Design review of a minibinder against the RQC P-site tRNA stabilizing factor

The target was the RQC P-site tRNA stabilizing factor from the Terrabacteria group. Its site combined a hydrophobic patch with basic side chains around it. Every structure and binding effect described here was predicted by computation, not measured.

Target sequence, possibly one domain of the protein: MRLDKFLKVSRIIKRRSVASEVCGNGRVKLNGKVARASAEVKAGDILEISFGSGVSRVRITKVQETVRKDDAAELYEVMDGENLRQAAGPKAAQTAAAQADRTDK

Starting binder, 88 residues: SIDYNTVRLDLDGVTVVLRIEGGKAILNIIDEDDGEVEEVVVNMPIKEPKSLKELKKAVRAFMKQIKGKASLEVPLLADILLDYLEAQ

Predicted starting complex, target first:
């Protein structure tokens, strides 16, 4: 599947004009290499989308020509290196009991 | 004098406008092909910017506020706006 079509059907970039601009600016890498809008993508591929302040990484889990809006997020898995390195900070292991106690008052 | 609190970018077929006013940020994405307008409003603790430096800071704050809450398209557009401002 073409990269620009994948970005659209996955709803990562909903608008054709924006997808073309982002690819044309070299902001999208496919498996570590800058990719054109016409690049072929498949399941297992890694997309890196560059911001000036950082990078968002997604792994393509499956490729489908037609996808319902509610199912679009199933085509990829968001990868974030910061999340993998973060120690468990103050655990906000929220329980229903704690919130129910507040709500009951 | 007070600089504008607004940045606009014209892409091919899309106009993007970000305004910072009254403790909120308002992003409008105008699709010129079908006339569709998407609006994203975020409440922020930053008041109206009075300089280009303050406007850049406000755009960065907007990017942080919307991260993970919308498609990647929105923070990407904000980053493109920031690059434009940094070239000024």
């Amino acid at each position: 599947m073409r990269l620009d079509k994948f970005l659209k059907v996955s709803r990562i970039i909903k608008r054709r004009s924006v997808a073309s601009e982002v690819c044309g600016n070299g902001r999208v890498k496919l498996n570590g290499k800058v990719a054109r809008a016409s690049a072929e993508v498949k399941a297992g591929d890694i997309l890196e989308i560059s911001f000036g302040s950082g990078v968002s990484r997604v792994r393509i889990t499956k490729v489908q020509e037609t996808v319902r809006k509610d199912d679009a997020a199933e085509l990829y898995e968001v990868m974030d290196g910061e999340n993998l390195r973060q120690a468990a900070g103050p655990k906000a292991a929220q329980t229903a009991a704690a919130q129910a106690d507040r709500t009951d008052k | 004098s007070i600089d504008y609190n607004t940045v606009r970018l014209d892409l091919d077929g899309v106009t993007v406008v970000l305004r910072i006013e009254g403790g909120k940020a308002i992003l409008n994405i105008i699709d010129e092909d079908d006339g569709e307008v998407e609006e994203v409003v975020v409440n922020m603790p930053i008041k109206e910017p009075k300089s280009l430096k303050e406007l850049k800071k406000a755009v960065r704050a907007f990017m942080k506020q919307i991260k993970g809450k919308a498609s990647l398209e929105v923070p990407l557009l904000a980053d493109i706006l920031l690059d434009y401002l940094e070239a000024q």

The binder's second helix laid L72, P75, L76 and L77 across a patch formed by target I12, I13, V18, V22, I49 and F51. Binder E38 paired with target K14 and R15, binder E73 also engaged R15, and binder D79 and D83 paired with target R27. Each variant was made from, and compared with, the best design so far, called the template.

The model suggested that I29Q with L72Q left affinity far lower than before. Binder I29 had rested against target R15, and L72 against target I12 and S56. The variant could not be placed reliably on the target. Polar amides probably replaced those nonpolar contacts poorly, though neither change was tested alone.

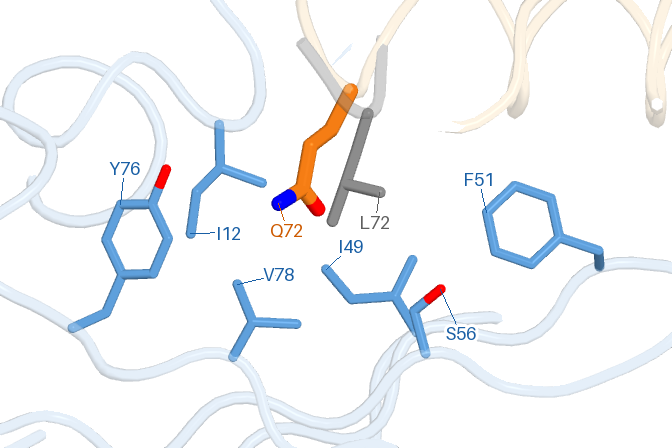
L72Q overlaid on the earlier pose, with the old side chain gray, the new one orange, and target residues including I12 and S56 blue. These views use one predicted model apiece and draw its polar contacts as dashes; the description keeps to bonds found in a majority of the models.

Predicted binding with E38Q and D79K worsened sharply, and no dependable pose emerged. Binder E38 had formed salt bridges with target K14 and R15, while D79 had paired with target R27 and touched F51 and the G52 backbone. Neutralizing one acid and reversing the other's charge plausibly spoiled the match to this basic surface.

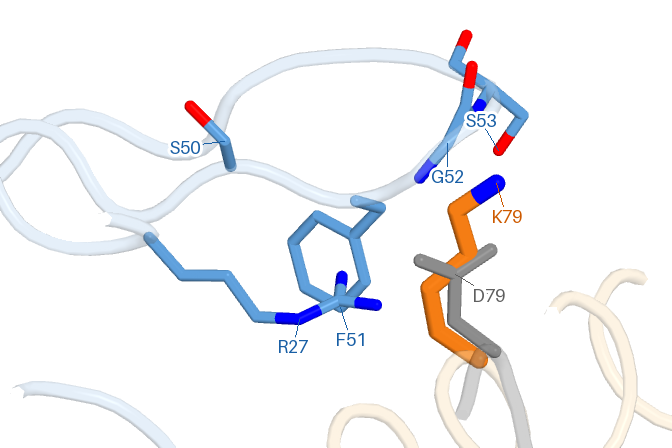
D79K overlaid on the earlier pose, near target R27, F51 and G52.

I80L in the binder was expected to leave affinity intact. On the second helix, I80 had only grazed target R27, whereas leucine lay against target E21. Binder E73 lost its backbone hydrogen bond to target I12. The starting design remained the template.

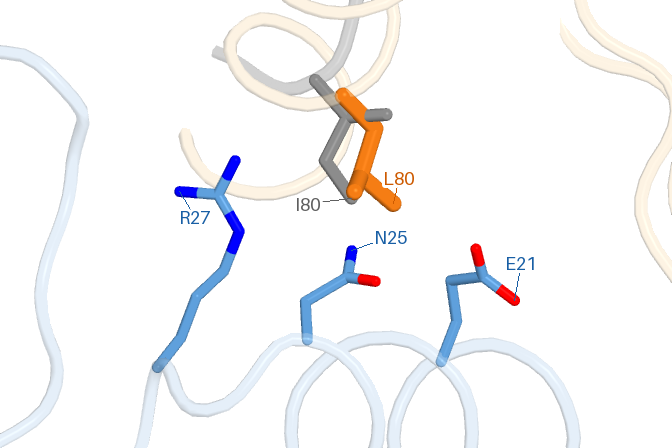
I80L beside target E21, N25 and R27.

The predicted effect of E38T with D79H was a decrease in binding. The acids that had paired with target K14, R15 and R27 gave way to threonine and a mostly uncharged histidine. Lost charge pairing was a likely cause, but the pose was too uncertain to show new contacts.

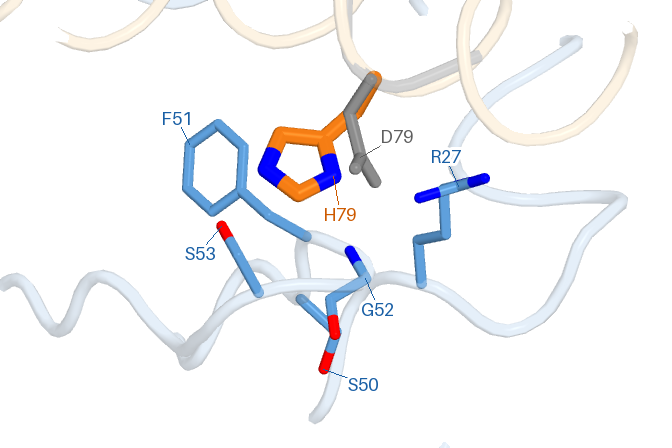
D79H overlaid on the earlier pose, near target R27 and F51.

The variant with S1G, L76N and L77A was judged far worse in modelled binding and had no trustworthy pose. Binder S1 had made no lasting contact, but L76 had sat among target I13, V22, I49 and F51, and L77 against target V18. Replacing those leucines with a polar residue and a small one probably stripped away the hydrophobic center of the interface.

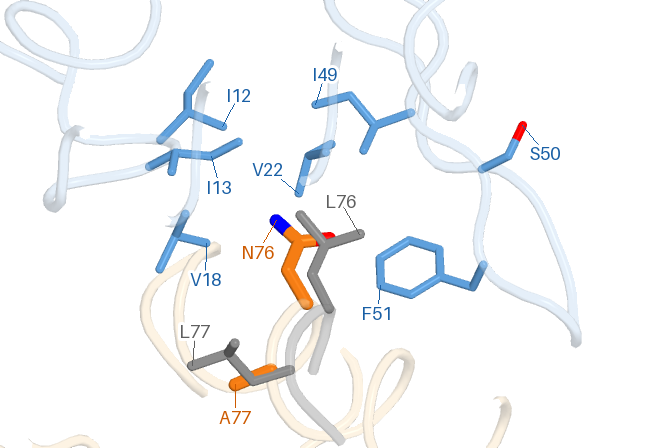
L76N and L77A overlaid on the earlier pose, near target I13, V18, V22, I49 and F51.

With D12N and K67R in place, predicted binding was stronger than for the template. Both sat in binder loops. D12 had made a backbone hydrogen bond to target S17, while N12 only brushed target S17 and E21. K67 had lacked a steady partner, while R67 formed a salt bridge with target E82. The pose shifted, bringing binder L72 against target I49, F51 and L84. Either the salt bridge or the added packing could have helped, and both changes were carried forward.

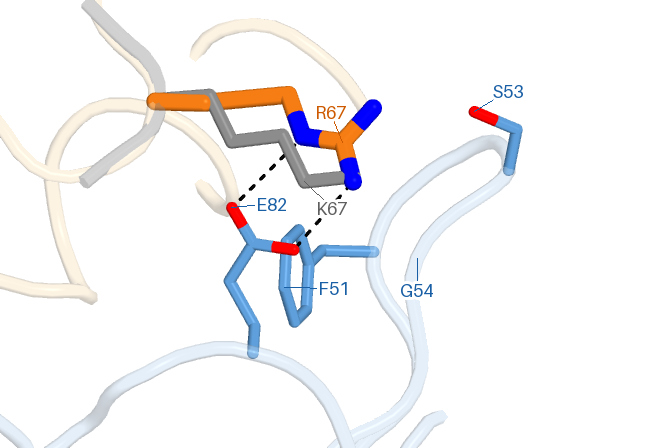
K67R near target F51, S53 and E82, with the old binder overlaid on the new pose.

The model suggested that V37D raised affinity. This loop valine had made no steady contact, and the aspartate only just reached target R15. Backbone hydrogen bonds appeared from binder E36 to target R15 and from binder G68 and A70 to target N83. Extra negative charge near a basic stretch may have been favorable, and V37D joined the template.

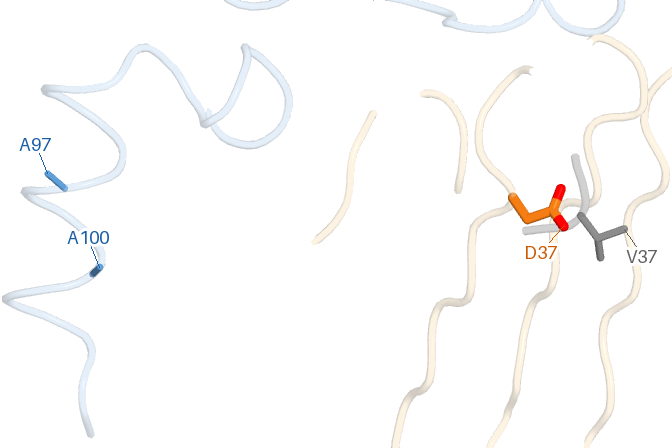
V37D with target A97 and A100.

Computed binding with V41I held. Neither side chain at this fourth-strand position engaged the target, and the backbone hydrogen bond from binder G68 to target N83 disappeared at no evident cost. The change was not kept.

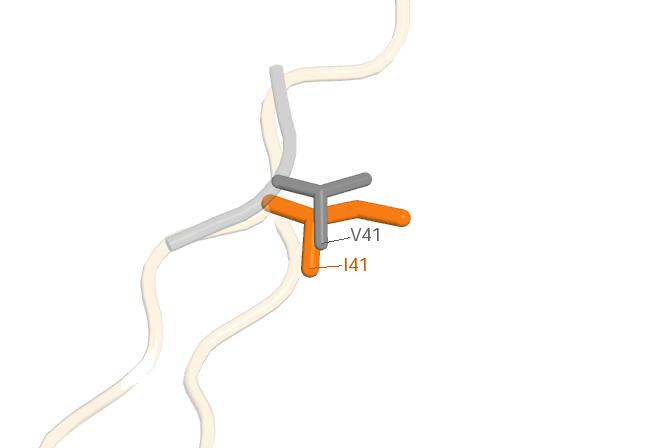
V41I, with no target residue close enough to draw.

S71D, L76F and L77P together were expected to lower affinity greatly. Binder S71 had skimmed target N83 and A87, and the leucines had covered the hydrophobic patch. No reliable pose was found. Proline may have disrupted the second helix, or phenylalanine crowded the patch, but the effects could not be separated.

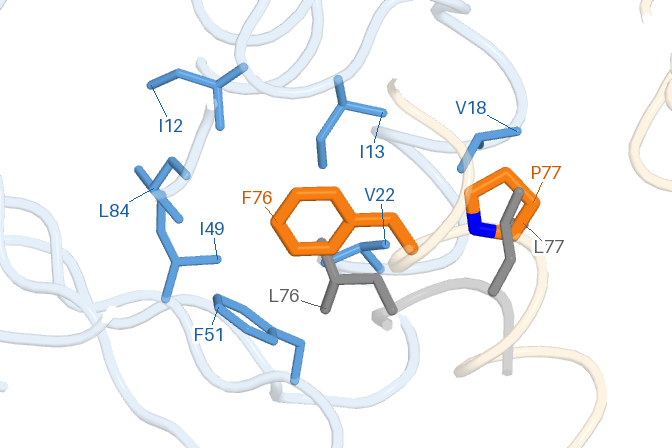
L76F and L77P near target I13, V18, V22, I49 and F51.

For D31T, the prediction was a decrease in binding. On the third strand, D31 had formed a salt bridge with target R15, and threonine kept the contact without the charge. Binder N12 and V14 gained contacts while A70, L72 and E73 lost some. The result suggested that a charged partner for the arginine mattered here.

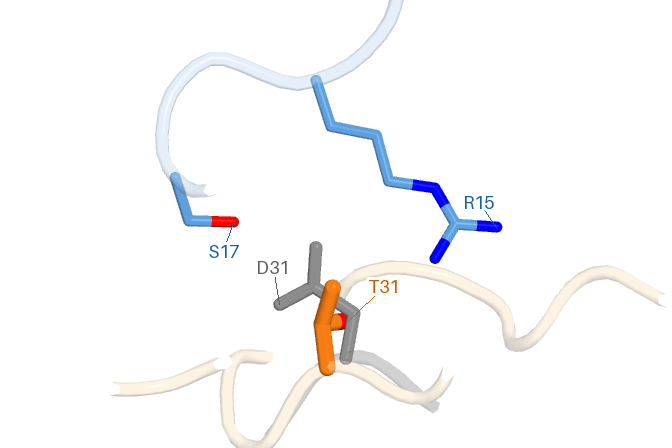
D31T beside target R15 and S17, with the old binder overlaid on the new pose.

The D83W variant was judged worse than the template in predicted binding. Late in the second helix, D83 had paired with target R27, which tryptophan scarcely touched. Binder G68 and A70 also lost their bonds to target N83, and L72 left target S56. A large aromatic ring was apparently no substitute for the salt bridge.

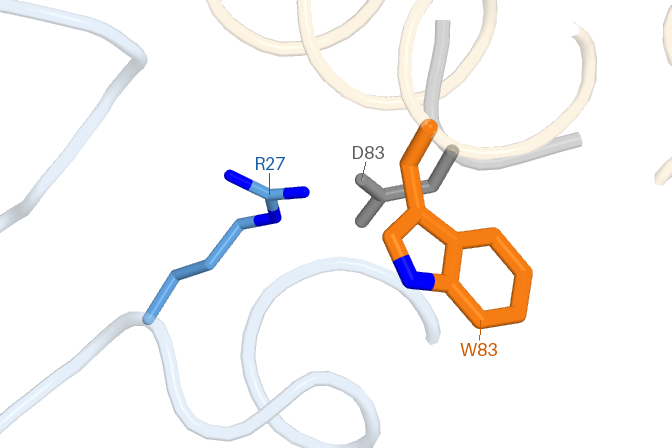
D83W beside target R27.

With E38D in place, modelled binding was about the same, and the template stood. The shorter acid on the fourth strand still paired with target K14 and R15, suggesting that length was flexible if the charge remained. Binder A70 lost target N83 and L72 lost target S56 here too, so those losses alone were unlikely to explain the D31T and D83W results.

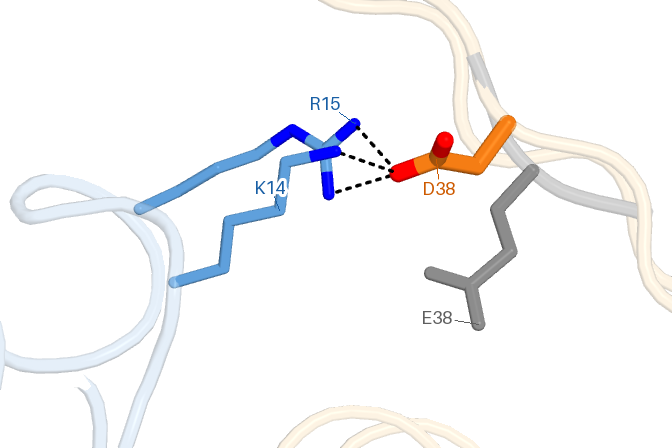
E38D beside target K14 and R15.

The model suggested that D79A left affinity lower than before. Binder D79 had supplied a salt bridge to target R27, packing against F51 and a hydrogen bond to the G52 backbone. Alanine barely reached R27 and F51, and the pose shifted, with contacts lost at binder G68, A70 and L72. The acid seemed to help position the helix in this template.

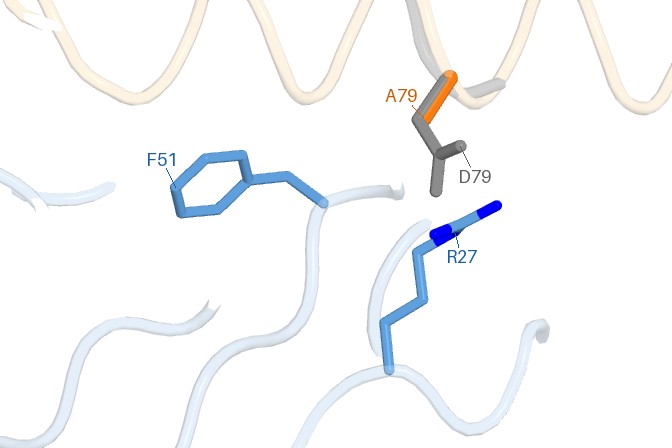
D79A beside target R27 and F51, with the old binder overlaid on the new pose.

Predicted binding with P75M, D79A and I80L improved. Binder M75 lay against target F51 as proline had, and A79 packed there too, without the former salt bridge. Binder L80 settled onto target E21 and N25, which isoleucine had only grazed, while L72 lost contact with target N83. D79A alone had been unfavorable and I80L neutral on an earlier template, but P75M was never isolated, so the gain could have come from methionine or from the combination. All three entered the template.

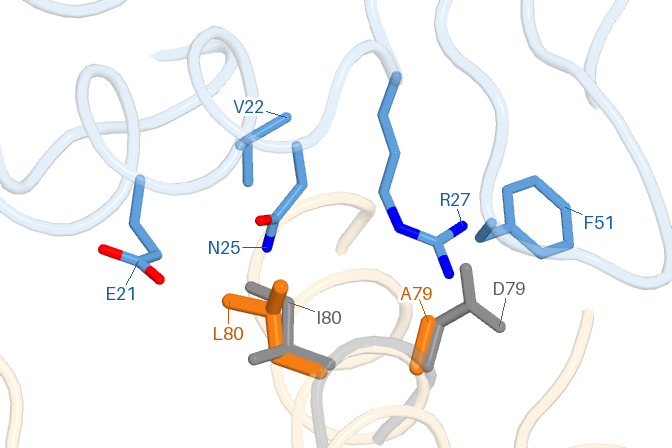
D79A and I80L near target E21, N25, R27 and F51, with the old binder overlaid on the new pose.

K50R was expected to leave affinity unchanged. This binder loop position had no steady target contact with either side chain. Binder L80 lost its contact with target N25 without apparent penalty, and the template kept lysine.

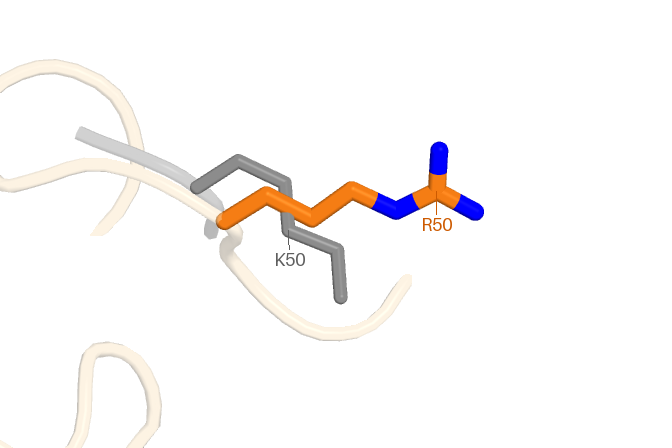
K50R, with no target residue near enough to show.

The computed effect of K69V on binding was negligible. The loop lysine had lightly touched target N83, Q86 and T95, and valine packed against T95. That firmer contact brought no evident benefit, and the change was not carried forward.

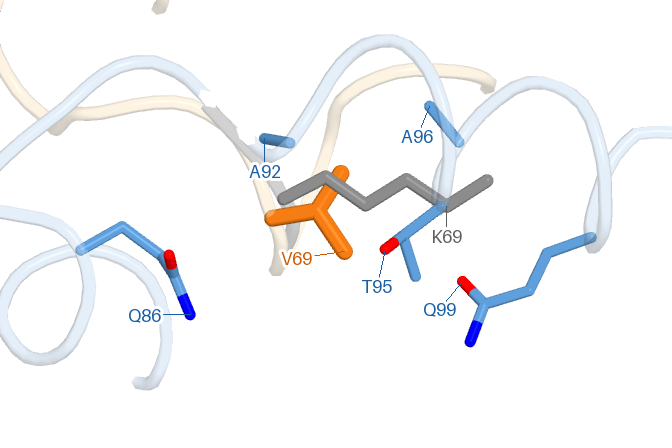
K69V near target Q86 and T95, with the old binder overlaid on the new pose.

The variant with N12H and E73Y was judged far worse in predicted binding. Binder H12 kept the backbone hydrogen bond to target S17. Binder E73 had formed a salt bridge with target R15 and hydrogen bonds to the backbone of K14 and R15, whereas tyrosine offered only packing against target I13, K14 and V18. The pose moved, and binder I29 and E38 lost their interactions with target R15, although binder D31 and E36 gained contacts. Loss of the glutamate was the likelier cause, but neither change was tested alone.

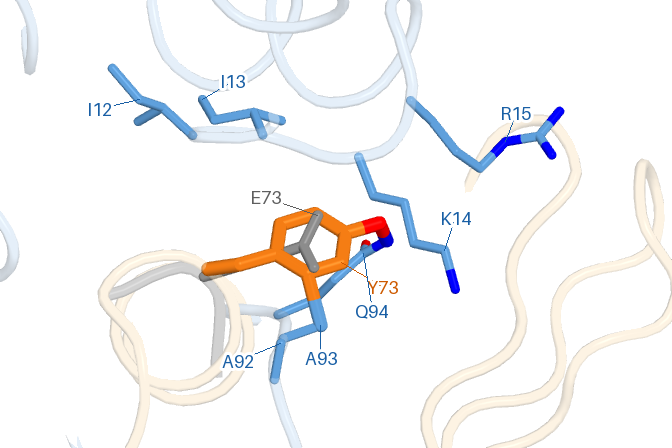
E73Y near target I13, K14 and R15, with the old binder overlaid on the new pose.

With N12D, R67K and M75P in place, all returns to starting residues, predicted binding was weaker than for the template. Binder residue 12 kept its bond to target S17. Binder R67 had by now been touching target F51 and the S53 backbone, while lysine lay against target E82 and N83. Binder M75 had also covered target F51, while proline merely brushed target N83. Reduced coverage of F51 was a reasonable explanation, though no single reversal could be blamed.

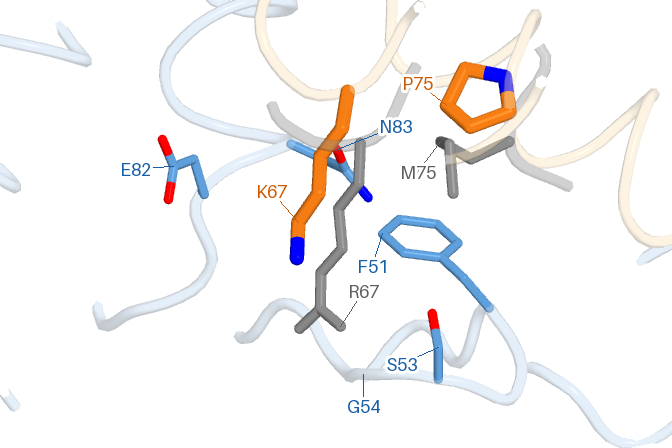
R67K and M75P near target F51, S53, E82 and N83.

The model suggested that L77I left affinity higher than before. Both side chains rested on target V18, so that contact alone did not explain the gain. Elsewhere, binder E73 gained packing against target K14, L80 against target V22, and D83 a hydrogen bond to target N25. The differently branched side chain may have seated the helix better, and the change was kept.

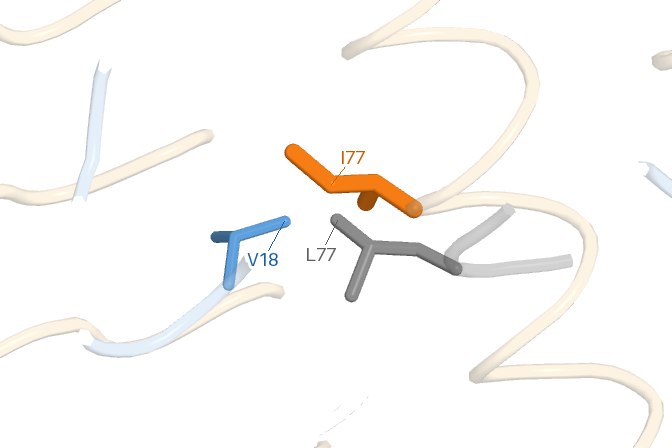
L77I beside target V18.

That variant was the best overall, with predicted binding far better than the start and a confidently modelled interface. It carried D12N, V37D, K67R, P75M, L77I, D79A and I80L.

Final binder: SIDYNTVRLDLNGVTVVLRIEGGKAILNIIDEDDGEDEEVVVNMPIKEPKSLKELKKAVRAFMKQIRGKASLEVMLIAALLLDYLEAQ

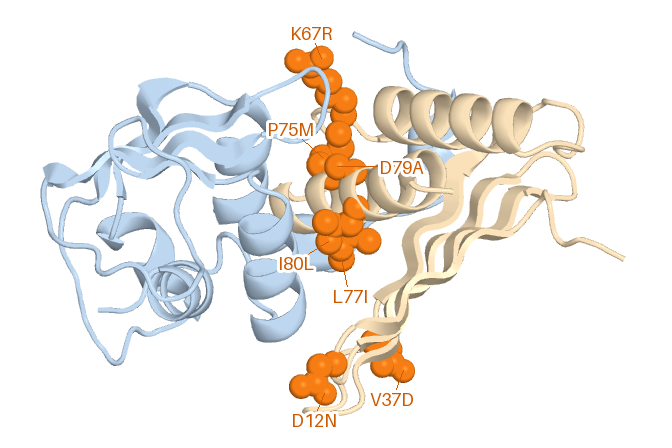
The final complex, with the target pale blue, the binder pale orange and side chains that differ from the start as orange spheres.

The predictions favored a binder with a nonpolar helical face over the target's hydrophobic patch. Binder L76 sat at its center against target I13, V22, I49 and F51, with L72 on target I49, F51 and L84. Isoleucine was preferred to leucine at binder position 77, facing target V18. Binder M75, A79 and L80 were favored as a set, covering target F51, E21, V22 and N25. In the loops, binder N12 and R67 were favored as a pair.

Around that face, the predictions favored acids. Binder D31, E38 and E73 converged on target R15 and neighboring K14, with either acid serving at position 38 and an added aspartate helping at 37. Binder D83 paired with target R27. Variants that removed these acids, put polar residues on the nonpolar face, or combined a bulkier residue 76 with proline at 77 all had weaker predicted binding, although most carried several changes. The acid at binder position 79 could be given up only when the neighboring M75 and L80 came with the alanine.